Tuning a nanobody against uroporphyrinogen-III synthase

A binder at this site on uroporphyrinogen-III synthase from Methanosphaera faced mixed chemistry: positively charged arginines and lysines lay among small hydroxyl groups and nonpolar side chains. Burying any polar group costs it its water, so a fit depends on partners as well as shape. Every structure and binding verdict here came from computer prediction, with nothing measured.

Target sequence: MTDFNNKKVVITRPIQRSEVLADLIKQNNGIPVIIPTLELKVVESDELRYITENIDEFDWIIFTSPSGVESFFNLYGEHEIPSKIAVIGVKTEEELKKHANNATMIPEKFTAEGLLEVFAEYDMKDKKVALPRTLSARKILPETLEKFGAKVYVAEAYKSAIPDDTTDILSLADDIINSNIDIITFTSPLTFTNLLDVIRNSDEDKYNQLLDALRENVVVASIGPITGAKIREHNITPIEPSRYTVIDMINSILSSI

Starting nanobody: QVQLVESGGGLVQAGGSLRLSCAASGRTFSDYDMGWFRQAPGKERDIVAAISKDGDITYYADSVKGRFTISRDNAKNTVYLQMNSLKPEDTAVYYCNAGYNKDWDDSDYESWGQGTQVTVSS

Predicted complex (target, then binder):
């Protein structure tokens, strides 16, 4: 099939990560239906509170997500940050500007590696660096900064969780059961297991109906084999790309339908 | 960006065994899900096995299930593929892959090795 032919394609990623996949679906004449089963929720950790209360002692604060910015300012208030500010990319910068602050540094590549390329040229010895982020994030950034001689203070500022409001997830399950969804995509194990957990905790009979529908009535796609392995544990056969990108996942779906 | 180097390929008789190794450069090896893929002449590159960054989830293609074992050693930045009971159909170039799904980070990154040839004679 050369395009989605107006089929509904469900995106289960956090809303903050859904734009690229939604655009790809639209570009291929599909109808993206964004129903996150994983949310990036701001949290107020003791470590984050320490950072906000002592921010004038930090040479740098590094934001790697809009969620980290939001969480920091929830505690700090709408004040100017005295430290130098690095942001990973333009979406994080946009969130920072909502709080009347400006980044000192944005890397050319919007990745942890891009940040590190810039910091590699700075004198970071004995610099205190605040790093509000999720504890699930890659260790490359704090570990490499410490190798540059920095003292890195990692604080949990957001985490992945099942959304607080599960109304849309419950409705999605009904739509799947009633054959109103053509295609559903999963981009991490948690995006899949959270769907199942929400429904199982709500209604065991509906949970079994959902599993039957996912086995028989809906095209299920995973971004790669680790996510696919979780799906296969429930006797569901996902479509998977040979490369683990959203582009390759979409192309694999199109080749299969 | 992680760099991957495969080793351990070669010529083996049917029924034999080989152990492939993939050494990763960089200190963040433990951030990546790792996979082995293979490409026979004239065919698409197919997944063989994969292992999650923590090692707690594994995947095997049906054609190798029970014969191949994927494992990782995060202290040595290395992923392994133990291949037992090899068949002529296993003849291919085997590639190591590092990737991750990041619902909370900004990139769909993956990296590939250059490949190592496995030839199984009948």
């Amino acid at each position: 099939m050369t395009d989605f032919n107006n089929k509904k394609v469900v995106i289960t990623r956090p809303i903050q990560r859904s734009e690229v996949l939604a655009d790809l679906i639209k570009q291929n004449n599909g109808i993206p239906v964004i129903i996150p089963t994983l949310e990036l929720k701001v949290v107020e950790s003791d470590e984050l509170r320490y950072i906000t209360e002592n921010i004038d002692e930090f040479d740098w604060i590094i934001f790697t997500s809009p969620s980290g910015v939001e969480s920091f300012f929830n505690l700090y208030g709408e004040h100017e940050i005295p430290s130098k500010i690095a942001v990973i990319g333009v979406k994080t910068e946009e969130e920072l500007k909502k709080h009347a602050n400006n980044a000192t540094m944005i890397p050319e590549k919007f990745t942890a590696e891009g940040l590190l390329e810039v910091f590699a040229e700075y004198d970071m010895k004995d610099k205190k660096v605040a790093l509000p982020r999720t504890l699930s994030a890659r260790k490359i950034l704090p570990e490499t900064l410490e190798k540059f001689g920095a003292k890195v203070y990692v604080a949990e500022a957001y985490k992945s969780a099942i959304p607080d409001d599960t109304t849309d997830i419950l409705s999605l399950a009904d739509d799947i059961i009633n054959s109103n969804i053509d295609i559903i995509t999963f981009t991490s194990p948690l995006t899949f297991t959270n769907l199942l957990d929400v429904i199982r905790n709500s209604d065991e009979d509906k949970y079994n109906q959902l599993l039957d529908a996912l086995r028989e009535n809906v095209v299920v796609a995973s971004i790669g084999p680790i996510t696919g392995a979780k799906i296969r544990e429930h006797n569901i056969t996902p479509i998977e790309p040979s490369r683990y990108t959203v582009i390759d996942m979409i192309n694999s779906i199109l080749s299969s339908i | 960006q992680v760099q991957l180097v495969e080793s351990g390929g070669g010529l083996v008789q049917a029924g034999g065994s080989l152990r492939l190794s993939c050494a990763a450069s960089g200190r963040t090896f433990s951030d990546y899900d790792m996979g082995w893929f293979r490409q026979a002449p004239g065919k698409e590159r197919d997944i063989v096995a994969a292992i999650s960054k923590d090692g707690d989830i594994t995947y095997y293609a049906d054609s190798v299930k029970g014969r191949f074992t994927i494992s990782r050693d995060n202290a040595k930045n290395t992923v392994y593929l133990q291949m037992n009971s090899l068949k002529p159909e296993d003849t291919a170039v085997y590639y190591c892959n590092a990737g991750y799904n990041k619902d909370w980070d900004d990139s769909d990154y993956e990296s590939w090795g250059q490949g190592t040839q496995v030839t199984v004679s009948s």

Residues are numbered sequentially along each chain, without an antibody numbering scheme. Each variant was built on, and compared with, the best design so far, called the reference.

The first variant combined Tyr32→Asn in CDR1 with Glu110→Asp in CDR3. Tyr32 grazed the target's Glu113 and Arg138, while Glu110 formed a salt bridge with target Arg243 and hydrogen-bonded to the Tyr244 backbone. The model rated this variant far less likely to bind and could not place it reliably. The shorter acid may have fallen short of its partners, though either replacement could have been responsible.

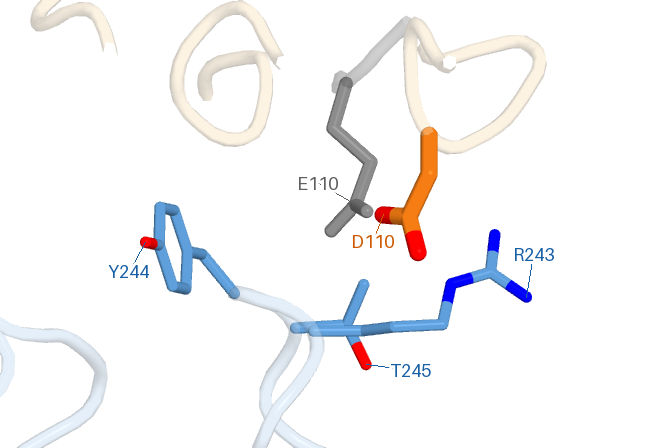
Glu110→Asp, overlaid on the reference pose near Arg243 and Tyr244, with the old side chain gray, the new one orange and target residues blue. The close-ups each come from a single predicted structure, whose polar contacts are dashed; the discussion ignores those that don't recur across predictions.

Asp31→Glu in CDR1 came with Tyr59→Val in CDR2. Asp31 met the target's Arg138 and Lys139 backbone, and Tyr59 rested against target Pro225 and Arg232. The predicted chance of binding stayed about level, so the reference stood. Glu31 made only glancing contact and Val59 kept just Pro225. An unfavorable approach of binder Arg27 to target Lys147 also vanished, perhaps offsetting those losses.

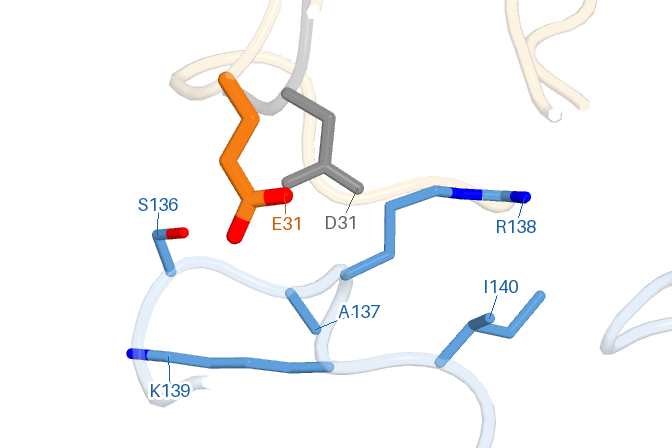
Asp31→Glu beside target Ala137, Arg138 and Lys139.

Asp106→Phe replaced a CDR3 acid that only brushed the target's Arg17 and Ile88. Binding became far less likely, by the model, and no dependable pose emerged. Such faint contacts did not explain this, although a bulky, uncharged ring may have suited the arginine-rich surroundings poorly.

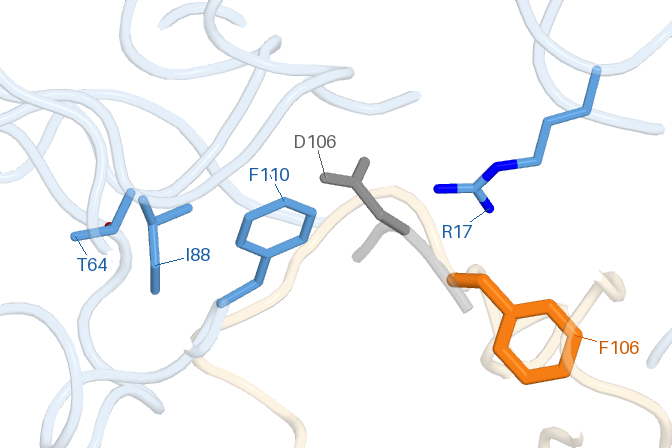
Asp106→Phe near target Arg17, Thr64, Ile88 and Phe110.

In CDR2, Ile51→Trp was paired with Ile57→Met. Ile51 scarcely reached the target's Ile226, whereas Ile57 lay against it and Lys230. The variant was predicted to be much less likely to bind, with its position on the target unresolved. Tryptophan may have crowded the nanobody's own fold, but the two effects could not be separated.

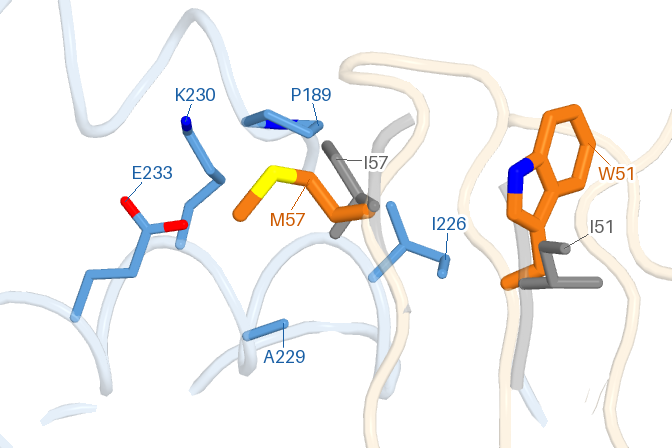
Ile51→Trp and Ile57→Met, overlaid on the reference pose near target Ile226 and Lys230.

Trp104→Asp exchanged a large CDR3 ring that lay against the target's Leu40, Thr134, Ser136 and Ser160, with a backbone hydrogen bond to Arg17. The model found this variant more likely to bind, and it became the reference. Asp104 hydrogen-bonded to both serines, and neighboring Asp105 gained a bond to target Thr64. A small hydrogen-bond acceptor apparently served this hydroxyl-lined spot better than bulk did.

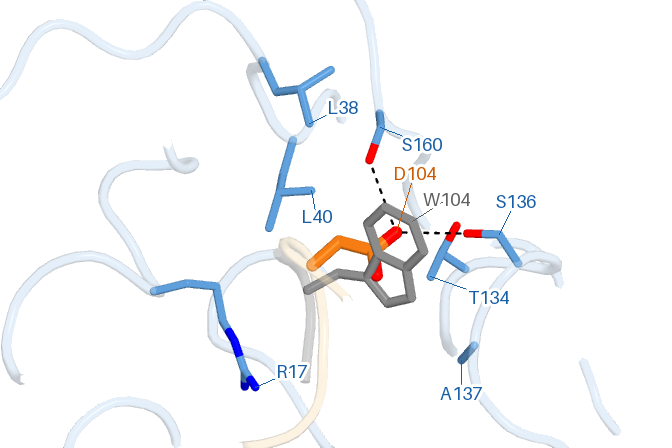
Trp104→Asp among target Leu40, Thr134, Ser136 and Ser160.

Next door, Asp103→Leu removed a salt bridge to the target's Arg13, hydrogen bonds to Thr187 and Ser188, and contact with Pro14 and Leu38. The modelled likelihood of binding fell steeply, leaving no trustworthy pose. Leucine is close to aspartate in size, so the missing charge and hydrogen bonds were the probable cause.

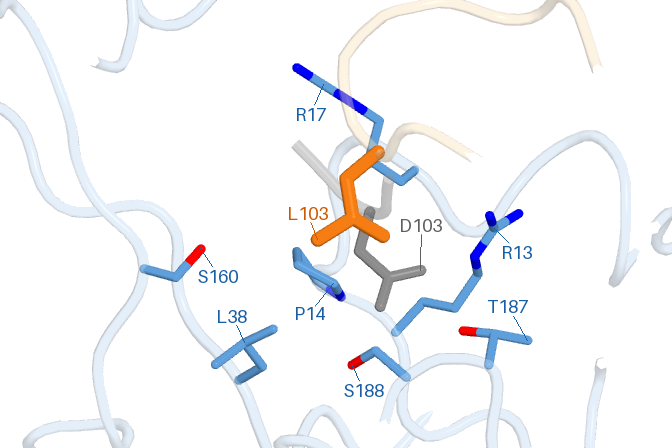
Asp103→Leu near target Arg13, Pro14, Thr187 and Ser188.

Lys53→Arg in CDR2 accompanied Gly99→Phe in CDR3. The old residues only skimmed the target, at Ser136 and Tyr244 respectively. Together the replacements made binding more likely, by the model, and both were carried forward. Arg53 found no lasting partner, but Phe99 settled against the target's Pro225, Ile226 and Tyr244. Covering that nonpolar patch plausibly drove the gain, though it was not tested alone.

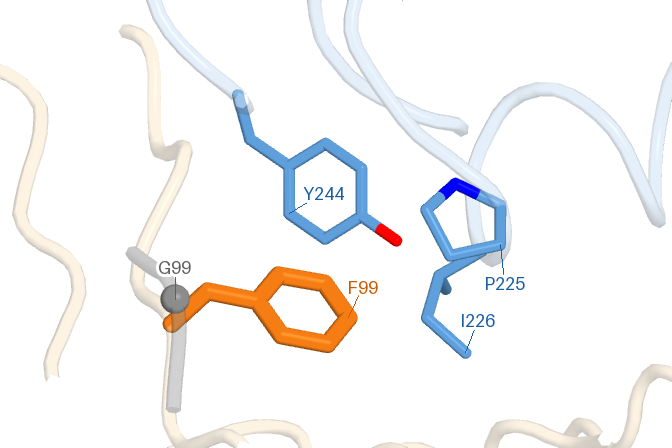
Gly99→Phe beside target Pro225, Ile226 and Tyr244.

Asn101→Asp and Ser107→Glu put more acids into CDR3. Asn101 touched the target's Ile223 and hydrogen-bonded to the Tyr244 backbone, while Ser107 lightly met target Phe110 and Thr111. This pair was less likely to bind in the prediction and was dropped. Asp101 had no steady contact, perhaps because aspartate cannot donate a hydrogen bond as asparagine does. Glu107 formed a salt bridge with target Arg138 but also approached the like-charged Glu113.

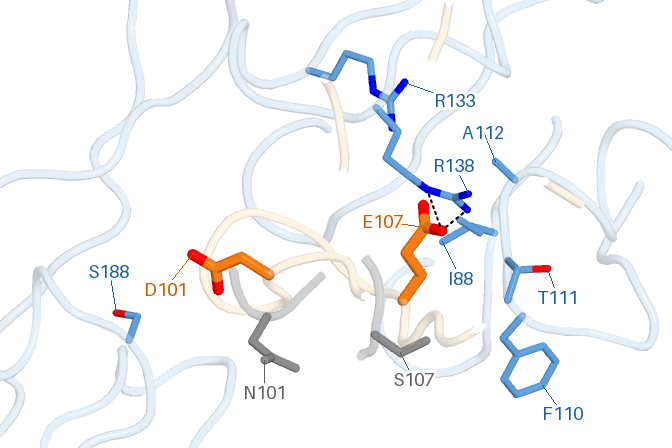
Ser107→Glu and Asn101→Asp, with target Ile88, Thr111, Arg138 and Ser188.

Ser107→Glu was then tried with Arg53→Asp. Ser107 had only its light contacts, and Arg53 had no stable ones. The model judged the result more likely to bind, making it the new reference. Glu107 leaned on the target's Thr111, Asp105 gained a hydrogen bond to target Tyr158, and Asp53 remained unengaged. Added negative charge may have complemented this basic site. The result also suggested that Asp101 had been the previous variant's liability.

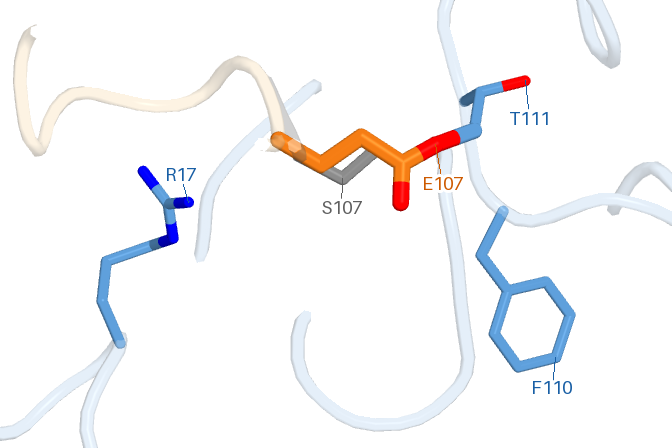
Ser107→Glu near target Arg17, Phe110 and Thr111.

Asp106→Glu was combined with Tyr109→Val, both in CDR3. By now Asp106 formed salt bridges with the target's Arg133 and Arg138, while Tyr109 just grazed Glu113 and Arg138. The computed chance of binding declined, and neither was kept. Glu106 retained Arg138 but lost Arg133 and came close to Glu113, and Val109 touched Thr111. The longer acid may have overshot its best position.

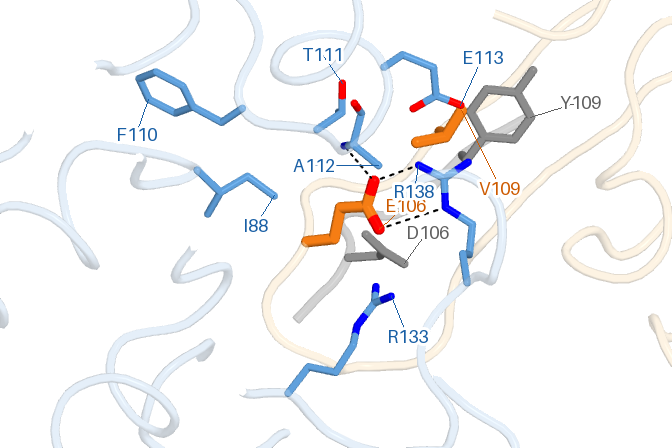
Asp106→Glu and Tyr109→Val near target Thr111, Glu113, Arg133 and Arg138.

Asp108→Glu lengthened a CDR3 side chain that held a salt bridge to the target's Arg13. By the model, this variant was less likely to bind. Glu108 lost the bridge and merely brushed target Thr245 and Val246, while Asp105 let go of Tyr158. With charge unchanged, geometry was the likely problem.

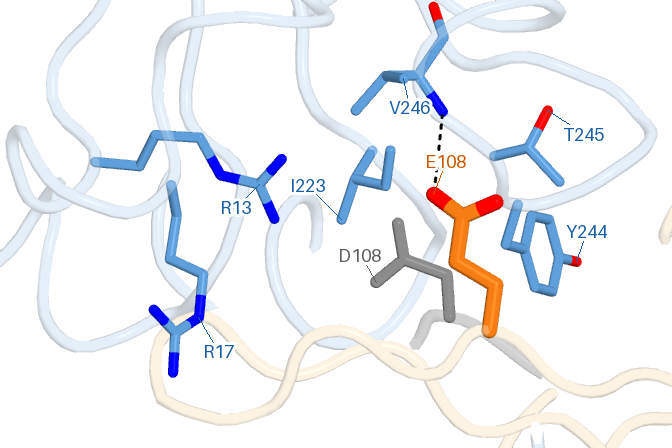
Asp108→Glu near target Arg13, Thr245 and Val246.

Ile57→Phe enlarged the CDR2 residue resting on the target's Ile226 and Lys230. Binding was predicted to be less likely, so isoleucine stayed. The ring additionally reached Ala229 and Glu233, but binder Ala50 and Ser52 lost touch with Pro225 and Ile226. The extra bulk seemed to prop its neighbors away from the surface.

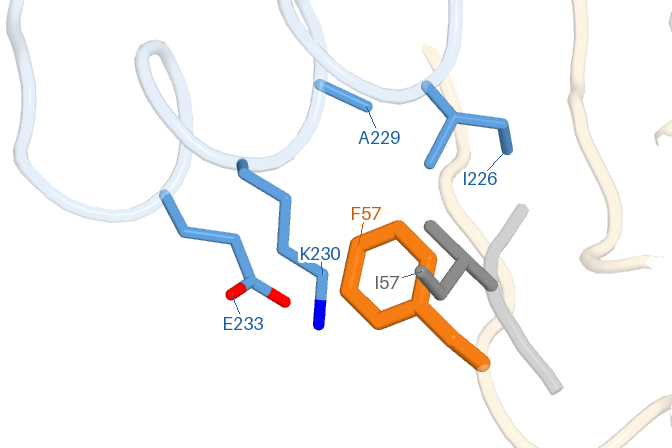
Ile57→Phe against target Ile226, Ala229, Lys230 and Glu233.

Ala50→Val in CDR2 went with Tyr100→His in CDR3. Ala50 sat on the target's Pro225, and Tyr100 lay along Arg138 while hydrogen-bonding to the Ser136 backbone. The model considered this variant far less likely to bind, and it was discarded. Val50 added contact with Ile226 as Ser52 lost it, and His100 touched Ala137 and Arg138 without the hydrogen bond. Crowding, the lost bond or both may have mattered.

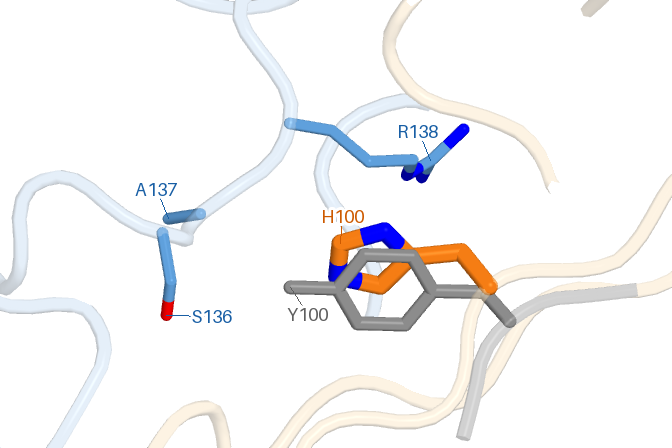
Tyr100→His beside target Ser136, Ala137 and Arg138.

Phe99→Gly and Asp104→Trp restored two starting residues. Phe99 covered the target's Pro225, Ile226 and Tyr244, while Asp104 touched Thr134 and hydrogen-bonded to Ser136 and, through its backbone, Arg17. The predicted likelihood of binding dropped sharply. Gly99 left the patch, and Trp104 lay against Thr134 and Ser136 with only a backbone hydrogen bond, to Tyr158. This supported the earlier gains without revealing each position's share.

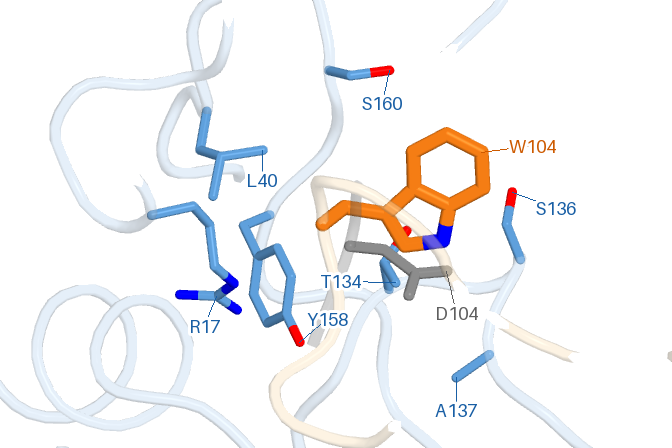
Asp104→Trp among target Arg17, Thr134, Ser136 and Tyr158.

The best design overall therefore differed from the start by Lys53→Asp, Gly99→Phe, Trp104→Asp and Ser107→Glu. It had a confidently modelled interface and was predicted to be far more likely to bind than the starting nanobody.

Final nanobody: QVQLVESGGGLVQAGGSLRLSCAASGRTFSDYDMGWFRQAPGKERDIVAAISDDGDITYYADSVKGRFTISRDNAKNTVYLQMNSLKPEDTAVYYCNAFYNKDDDDEDYESWGQGTQVTVSS

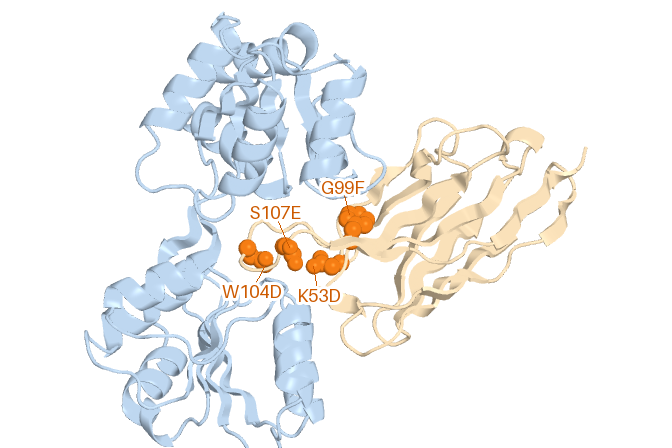
The whole final complex, with the target pale blue, the nanobody pale orange and the side chains that differ from the start as orange spheres.

For this target, the predictions favored an acidic CDR3 with precisely placed short side chains: Asp103 and Asp108 at the target's Arg13, Asp104 at Ser136, Asp105 at Arg133 and Tyr158, and Asp106 between Arg133 and Arg138. Beside this polar network, they favored Phe99 over the target's Pro225, Ile226 and Tyr244, with compact Ala50 and Ile57 nearby. The binder's Tyr100, Asn101 and Glu110 appeared worth keeping, and acids at 53 and 107 helped as a pair, though that evidence came from combined replacements. The predictions argued against hydrophobic side chains at binder positions 103, 104 and 106, a ring at 57, and lengthening an aspartate that already reached its arginine.